Interviewer: Our target is a stalk domain-containing protein from Niameybacter sp., possibly just one domain of it. The site is a patch of strands and neighbouring loops, and the binder is a 70-residue minibinder.

Target sequence: DFVKVGTKNTEDLPNAAAAKEIVLTVGSKEYTVNKEAKTADAAAYIDANNRTMVPVKFIAEEFGKLDFGTVNGVGTVTVFKDGAVLQFQNGSNIMNKNGIAIPMDTAVVIKDGRTYVPFKYVADGLGIGFSFDPATKSITFTNQVK

Starting binder: SYSAAERRQREIERIQNMIQQNLQRIQQIAEEPDDPSGGPSSRAGRRERRQIYRDHLRYLRRELRALRAQ

Predicted complex (target, then binder):
């Protein structure tokens, strides 16, 4: 990262994470990262409980790290960011954050081979800022909390 | 309600449990059958996935040391 090298951070501490903004639209595979257009293999949708469900991969890979595996016989997605860890299991309405069970108002869904989560819980759990524009049905995620 | 010392001890135990879960997951990933196609169960994929948990262990162990120093 030229910006990090050029900022002369002499203490080997990382600079504050570079600003990252992701904008996606319900029903569209088109999204942006820092206004650069990209195409995904899955689109967000609104479920029967009127919750916006986002493929967890969108949030996890752009802001953190992701692993999928089986824990006690149940498919489990684990997301890591800055010391926080979230775990989601198929069909469960529980988000485990840092070892603490947090109930959600809808369940994790696997659809077309992808794990969908209610985006607000994931963003809150990872400390990621978000907004939803109901006119465009667009969700904005940012690592610059405000 | 719990005292400050009791809250700290509960936090220590929570972090210790998370450390154990990470260690178990690292072992489980190591034991996955090889997938030579280059996917997440390939040797390289398993190594990268285990590294995610090892990085998280470093964070957890730092937090545990800080709690014990209070």
């Amino acid at each position: 990262d030229f910006v990090k090298v050029g900022t002369k951070n002499t203490e080997d501490l990382p600079n504050a994470a570079a600003a990252k903004e992701i904008v996606l639209t319900v029903g569209s595979k088109e999204y942006t990262v820092n206004k650069e257009a990209k195409t995904a293999d899955a689109a967000a949708y609104i479920d029967a409980n009127n919750r916006t469900m986002v493929p967890v991969k969108f949030i996890a890979e752009e802001f953190g790290k992701l692993d999928f595996g089986t824990v006690n016989g149940v498919g489990t997605v684990t997301v890591f960011k800055d010391g926080a860890v979230l775990q989601f299991q198929n069909g469960s309405n529980i988000m485990n954050k840092n070892g603490i069970a947090i109930p959600m108002d809808t369940a994790v869904v696997i659809k077309d081979g992808r794990t969908y989560v209610p985006f607000k819980y994931v963003a809150d759990g990872l400390g990621i800022g978000f907004s939803f524009d109901p006119a465009t049905k667009s969700i904005t995620f940012t690592n610059q909390v405000k | 309600s719990y005292s400050a010392a009791e809250r700290r001890q509960r936090e220590i135990e929570r972090i210790q449990n998370m450390i154990q879960q990470n260690l178990q997951r690292i072992q489980q990933i190591a034991e996955e059958p090889d997938d030579p196609s280059g996917g997440p169960s390939s040797r390289a994929g398993r190594r990268e996935r285990r590294q995610i948990y090892r990085d998280h262990l470093r964070y957890l162990r730092r937090e545990l040391r800080a709690l014990r120093a209070q």

How do they meet?

Designer: Through two binder helices. The first reaches the target's N98, I100 and D67; the second meets K65, D67, F80, G83 and V85. Residues we discuss from 65 upward are the target's, and lower ones the binder's. All structures and changes in binding here are computed, with no measurement to confirm them. Each variant is compared with the reference, the best design so far.

Interviewer: Take R14K/Y53R. The binder's R14 hydrogen-bonds to the N98 backbone and rests against N98 and I100. Y53 hydrogen-bonds to D67 and lies against it and F80. Does this cost us binding?

Designer: Yes, the predicted loss is large, and no reliable pose emerges. Lysine offers fewer hydrogen bonds than arginine, and position 53 loses its ring; either could matter.

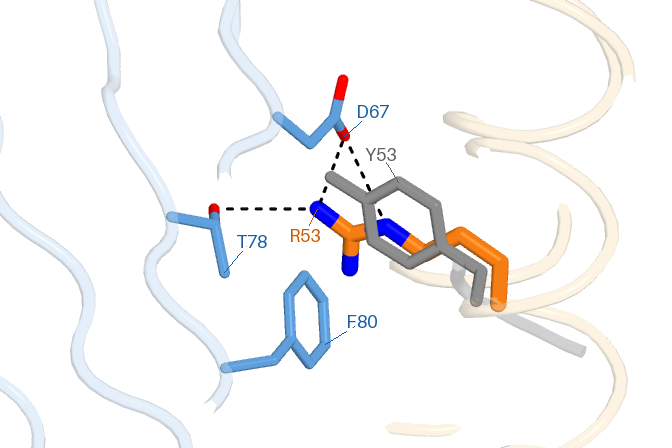
Y53R near D67, T78 and F80, with the old side chain gray, the new one orange and target residues blue. These views use one predicted model apiece and draw its polar contacts as dashes; the text follows the consensus of the predictions, so the two can differ.

Interviewer: In M18L/E31Q, M18 touches the target's N98, while E31 has no lasting contact. Is binding worse or better?

Designer: Better, as predicted, so this becomes the reference. L18 meets both N98 and G99, and Q31 stays clear. Branched leucine may fit that loop more snugly, though removing a negative charge could also contribute.

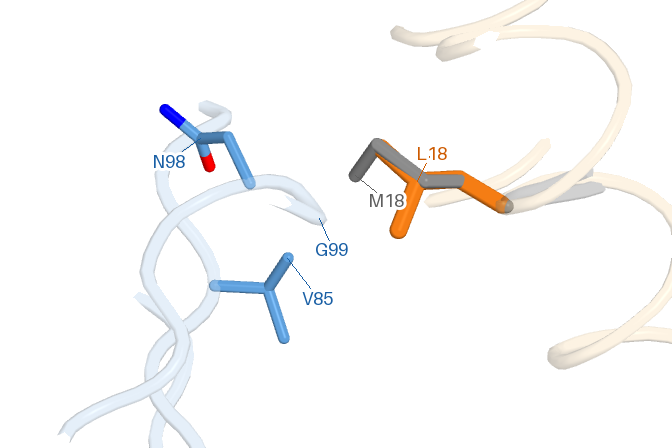
M18L with target residues V85, N98 and G99.

Interviewer: Of the residues in A4P/Q28Y/S37K, only Q28 reaches the target, grazing T70. Does this undermine what the reference does well?

Designer: No, it builds on it in the prediction, and all three mutations carry forward. Y28 lies against T70, while P4 and K37 make no stable contact. The binder's Q21 now touches V71 and hydrogen-bonds to Q87, and R25 meets G69. The first helix may be better seated, but I can't credit one mutation.

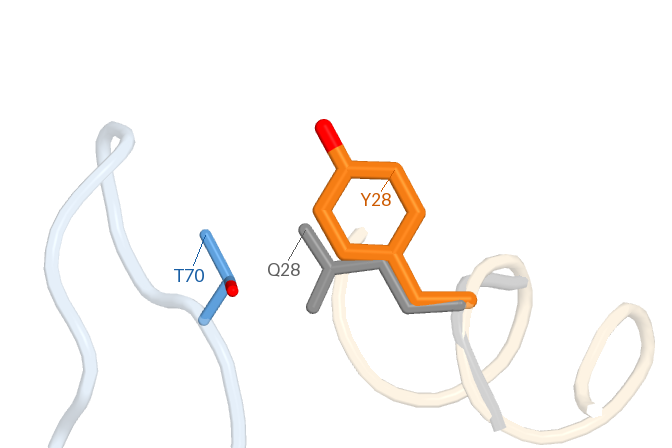
Q28Y beside T70, with the old binder laid onto the new pose.

Interviewer: With Q24S/H56W, Q24 only brushes V71 and N72, and H56 sits against F80, G83 and V85. Is there a cost in binding?

Designer: Yes, a large computed loss. S24 is out of contact, W56 meets V85 and N98, and the binder shifts. Y53 trades F80 for T78, and L18 leaves N98. Tryptophan may be too bulky here.

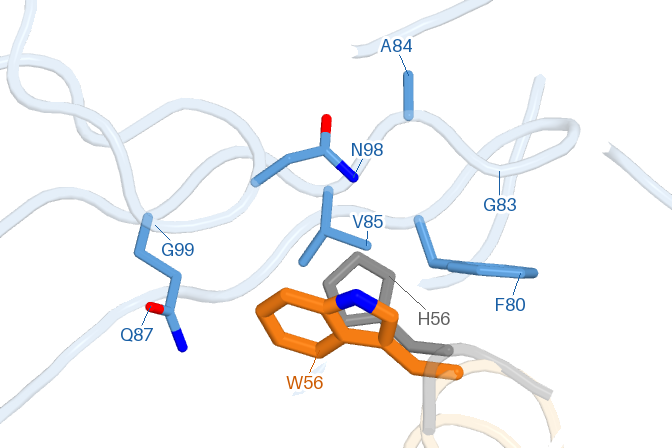
H56W among target residues including F80, G83, V85 and N98.

Interviewer: Then Q27R/I52L. Q27 has no regular partner, and I52 nestles against K65 and F80. Worse or better?

Designer: Neither; predicted binding is about the same, so the reference stays. R27 remains free and L52 keeps both partners, suggesting either aliphatic shape fits. L18 touches G99 and Q24 hydrogen-bonds to N72, but H56 leaves F80 and Y59 leaves G83.

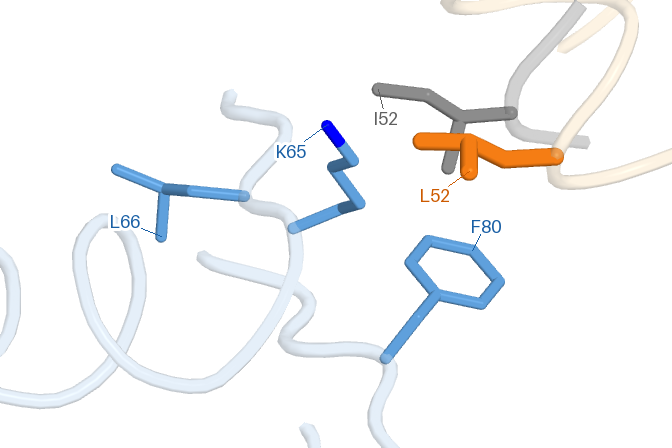
I52L beside K65, L66 and F80.

Interviewer: In R25Y/Y59L, R25 forms a salt bridge with D67, hydrogen-bonds to the T70 backbone and lies over G69 and V71. Y59 touches G83. Is the reference undermined?

Designer: Yes, severely in the prediction, which finds no dependable pose. Tyrosine cannot supply arginine's charge to D67, a plausible cause, though Y59L comes with it.

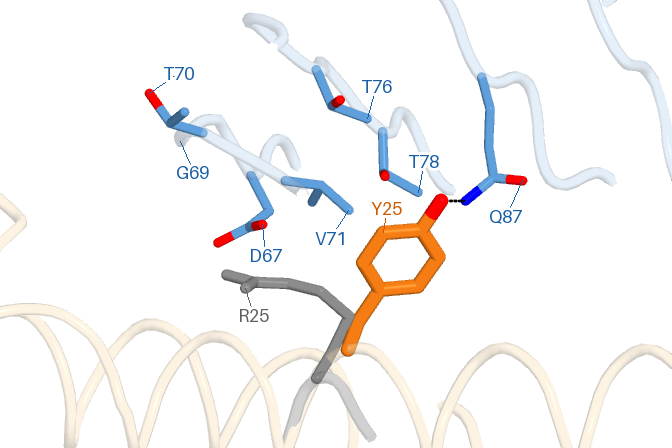
R25Y with target residues including D67, G69, T70 and V71.

Interviewer: R49L/R58H changes R49, which also pairs with D67, and R58, which stays off the target. Does that cost anything?

Designer: Yes, predicted binding falls. L49 still touches D67, but without a salt bridge, and H58 finds no partner. The binder's E48 pairs with K65, yet that doesn't compensate. A hydrocarbon side chain is probably a poor neighbour for the aspartate's charge.

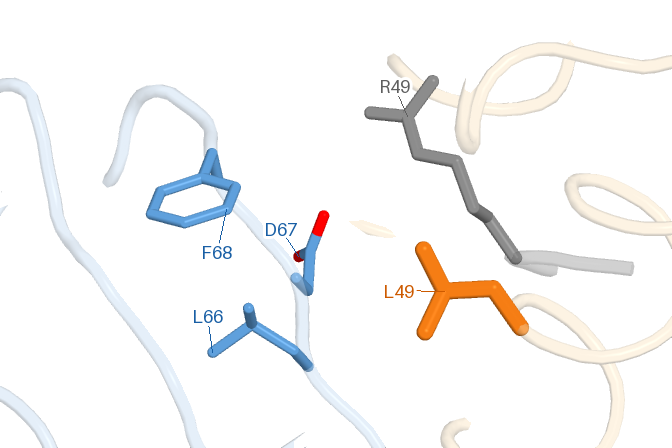
R49L beside L66, D67 and F68.

Interviewer: Q21M/R49K alters that same salt bridge, along with Q21, which touches V71 and hydrogen-bonds to Q87. Is binding worse or better?

Designer: Much worse, by prediction. K49 keeps the bridge to D67, while M21 merely rests against Q87. Losing glutamine's hydrogen bond and V71 contact may be the reason, although lysine could also be an imperfect substitute for arginine.

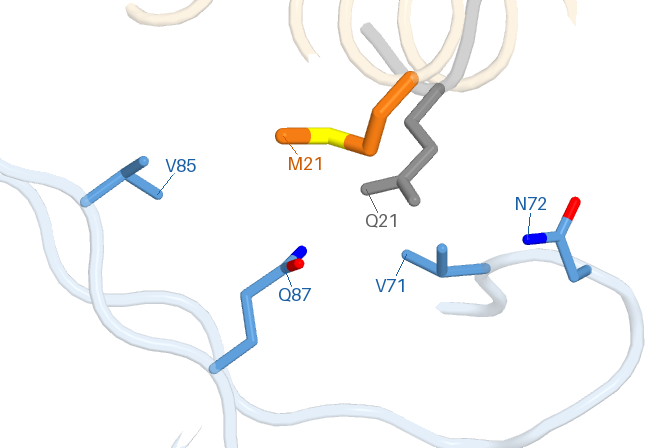
Q21M near V71, N72, V85 and Q87.

Interviewer: Now I52L/Y59E, with I52 against K65 and F80, and Y59 against G83. Does it undermine the reference?

Designer: No, it improves on it in the model and becomes the new reference. L52 keeps both partners and E59 has no lasting contact. L18 touches G99, Q24 hydrogen-bonds to N72, and H56 leaves F80. Those changes also appear with Q27R/I52L, so the difference may lie in Y59E or the absence of Q27R. The contacts don't explain the gain.

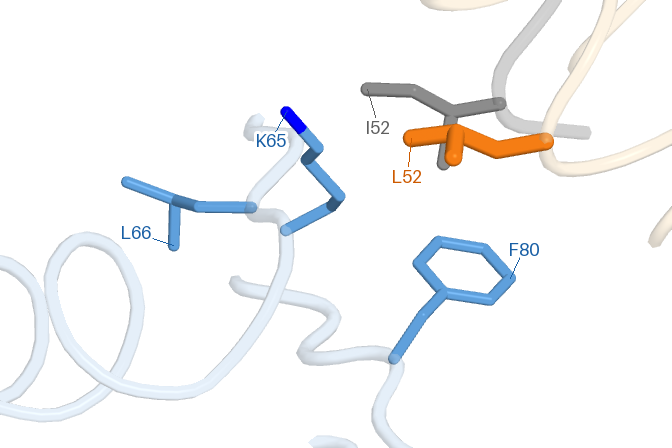
I52L with target residues K65, L66 and F80.

Interviewer: Consider R14S/Y28Q/Y53V. R14 holds the N98 backbone and touches G99 and I100, Y28 now only skims T70, and Y53 engages D67 and F80. Do we lose binding?

Designer: Yes, heavily in the prediction, with no trustworthy pose. Serine and valine are probably too short to maintain those contacts, so both helices may lose their grip together.

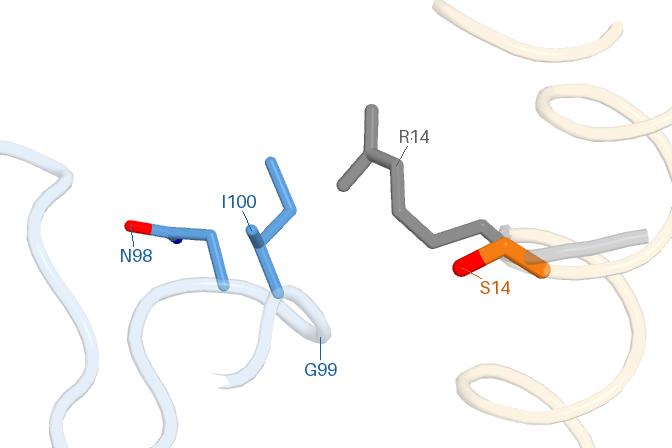
R14S near N98, G99 and I100, with the variant laid onto the earlier design's pose.

Interviewer: In Y53T/H56W, Y53 has those same partners and H56 rests on V85. Worse or better?

Designer: Predicted binding is far worse, and the binder's placement is uncertain. Threonine has a hydroxyl but lacks tyrosine's reach and ring, while tryptophan may crowd its neighbours. Their effects can't be separated.

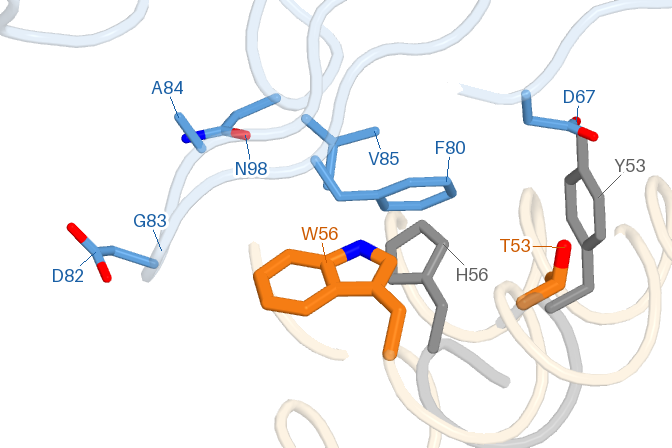
H56W and Y53T near target residues including D67, F80 and V85.

Interviewer: E48L/Y53F changes E48, now salt-bridged to K65, and removes the hydroxyl through which Y53 bonds to D67. Does that undermine the reference?

Designer: Yes, by a wide computed margin. L48 touches K65 and F53 lies against D67, T78 and F80, but both polar links are gone. The pose shifts and R14 loses its hold on the N98 loop. Nonpolar contact alone may not keep the binder aligned.

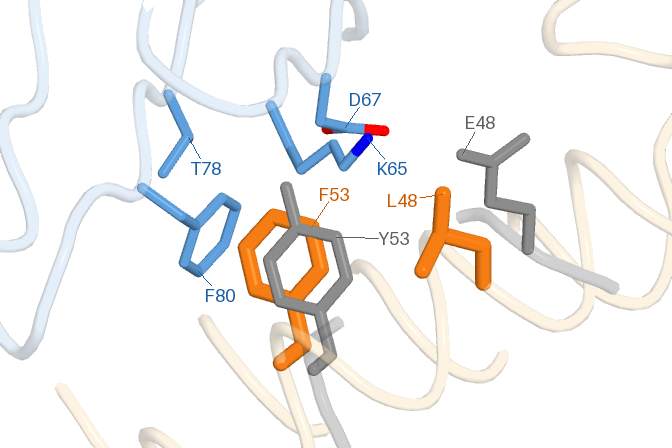
Y53F and E48L with K65, D67, T78 and F80.

Interviewer: With E48Q/L52W, E48 starts paired with K65, and L52 sits against K65 and F80. Any cost in binding?

Designer: Yes, a steep predicted drop. Q48 loses contact, W52 keeps both partners, and Q21 no longer bonds to Q87. New contacts from Y53 to T78 and H56 to F80 don't make up for it. The missing charge, the added bulk or both could be responsible.

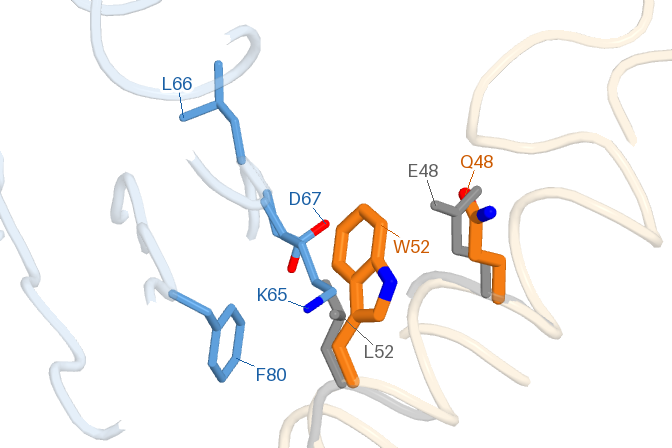
L52W and E48Q near K65, L66, D67 and F80.

Interviewer: In R14M/L18M, R14 bonds to the N98 backbone and touches G99 and I100, while L18 meets N98 and G99. Is binding worse or better?

Designer: Worse, as modelled. The methionines preserve the packing, and Y53 gains a hydrogen bond to T78, but M14 cannot donate one to the backbone. That suggests arginine does more than fill space, though reverting position 18 may also count.

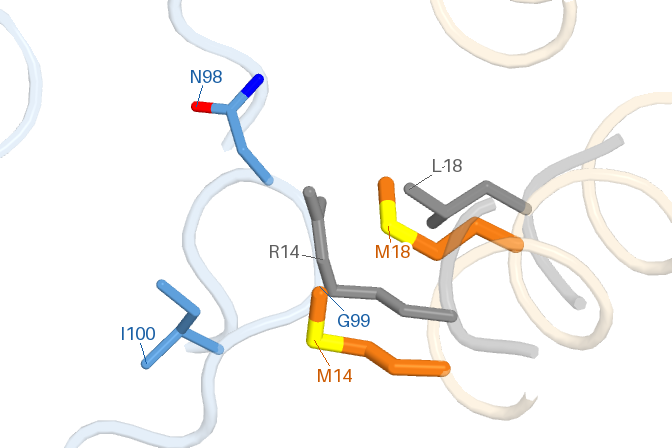
R14M and L18M beside N98, G99 and I100.

Interviewer: Take R25S/H56T. R25 engages D67, G69, T70 and V71, and H56 touches V85. Is the reference undermined?

Designer: Yes, greatly, according to the prediction. S25 hydrogen-bonds to Q87 instead, and T56 only grazes F80 and V85. The binder moves, and Q21 swaps its bond to Q87 for one to N96. Serine probably cannot span the strand as arginine does, although H56T may share the blame.

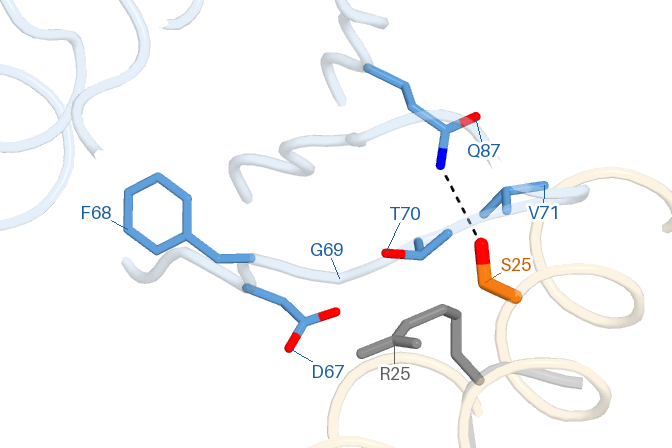
R25S with target residues including D67, G69, T70, V71 and Q87.

Interviewer: In Y28M/I29T/L52R, Y28 and I29 lightly touch T70 and D67 respectively, and L52 lies against K65 and F80. Does this cost us binding?

Designer: Yes, the expected loss is large, with no convincing pose. Arginine at 52 would put positive charge near the target's K65, which may repel it, but the other mutations could contribute.

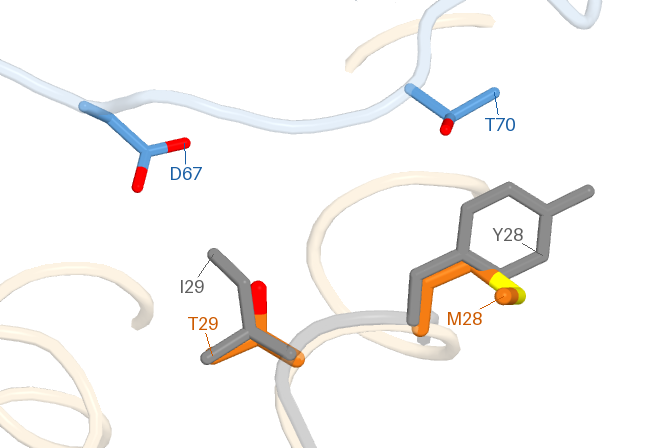
Y28M and I29T near D67 and T70, with the variant laid onto the earlier design's pose.

Interviewer: And Y28H/Y53R? Y28 skims T70, while Y53 bonds to D67 and lies against it and F80. Worse or better?

Designer: Far worse in the prediction. H28 still brushes T70. R53 pairs with D67, hydrogen-bonds to T78 and touches F80, yet R14 leaves I100 and L18 leaves N98. An attractive local salt bridge may come at the expense of the overall fit, though Y28H isn't ruled out.

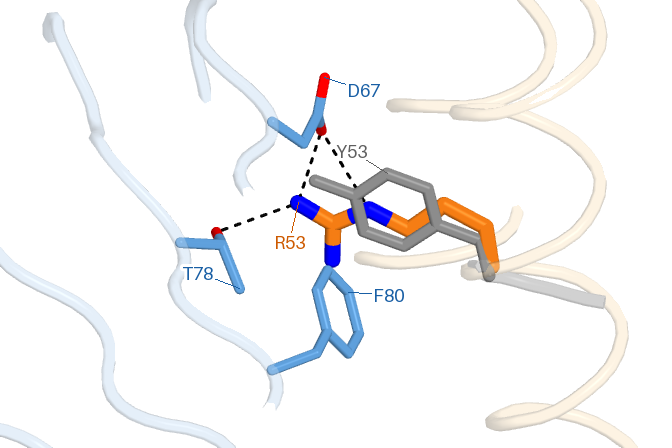
Y53R beside D67, T78 and F80.

Interviewer: Which design comes out best overall?

Designer: The one carrying A4P/M18L/Q28Y/E31Q/S37K/I52L/Y59E. Its predicted binding is far better than the start's, and its interface is confidently modelled.

Final binder: SYSPAERRQREIERIQNLIQQNLQRIQYIAQEPDDPKGGPSSRAGRRERRQLYRDHLRELRRELRALRAQ

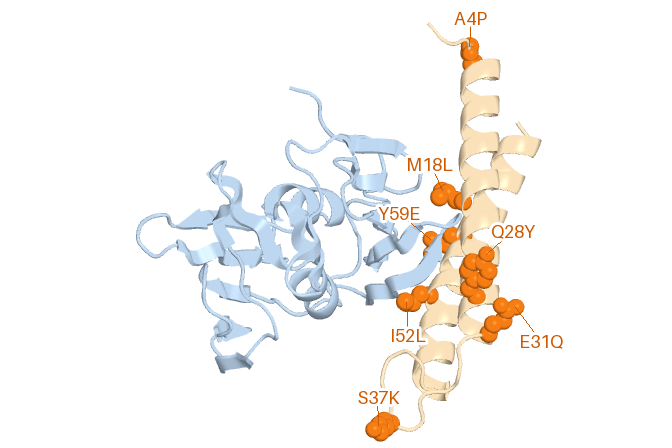
The whole final complex, with the target pale blue, the binder pale orange and side chains that differ from the start as orange spheres.

Interviewer: What does this target want from a binder?

Designer: The predictions favor surrounding the target's D67 with arginines at binder positions 25 and 49 and a tyrosine at 53, whose ring also covers F80. Near the target's K65, they favor glutamate at 48 and a moderately sized aliphatic residue, such as leucine, at 52. Histidine suits position 56, against V85.

Along the first helix, they favor arginine at 14 for the N98 backbone, leucine at 18 against N98 and G99, and glutamines at 21 and 24 to hydrogen-bond with Q87 and N72. Tyrosine at 59 is dispensable.

Mutations always come in groups here, so each preference is an inference. Still, the predictions argue against shortening R14 or R25, replacing Y53, putting tryptophan at 52 or 56, bringing positive charge to 52, or trading the interface's salt bridges and hydrogen bonds for nonpolar contact alone.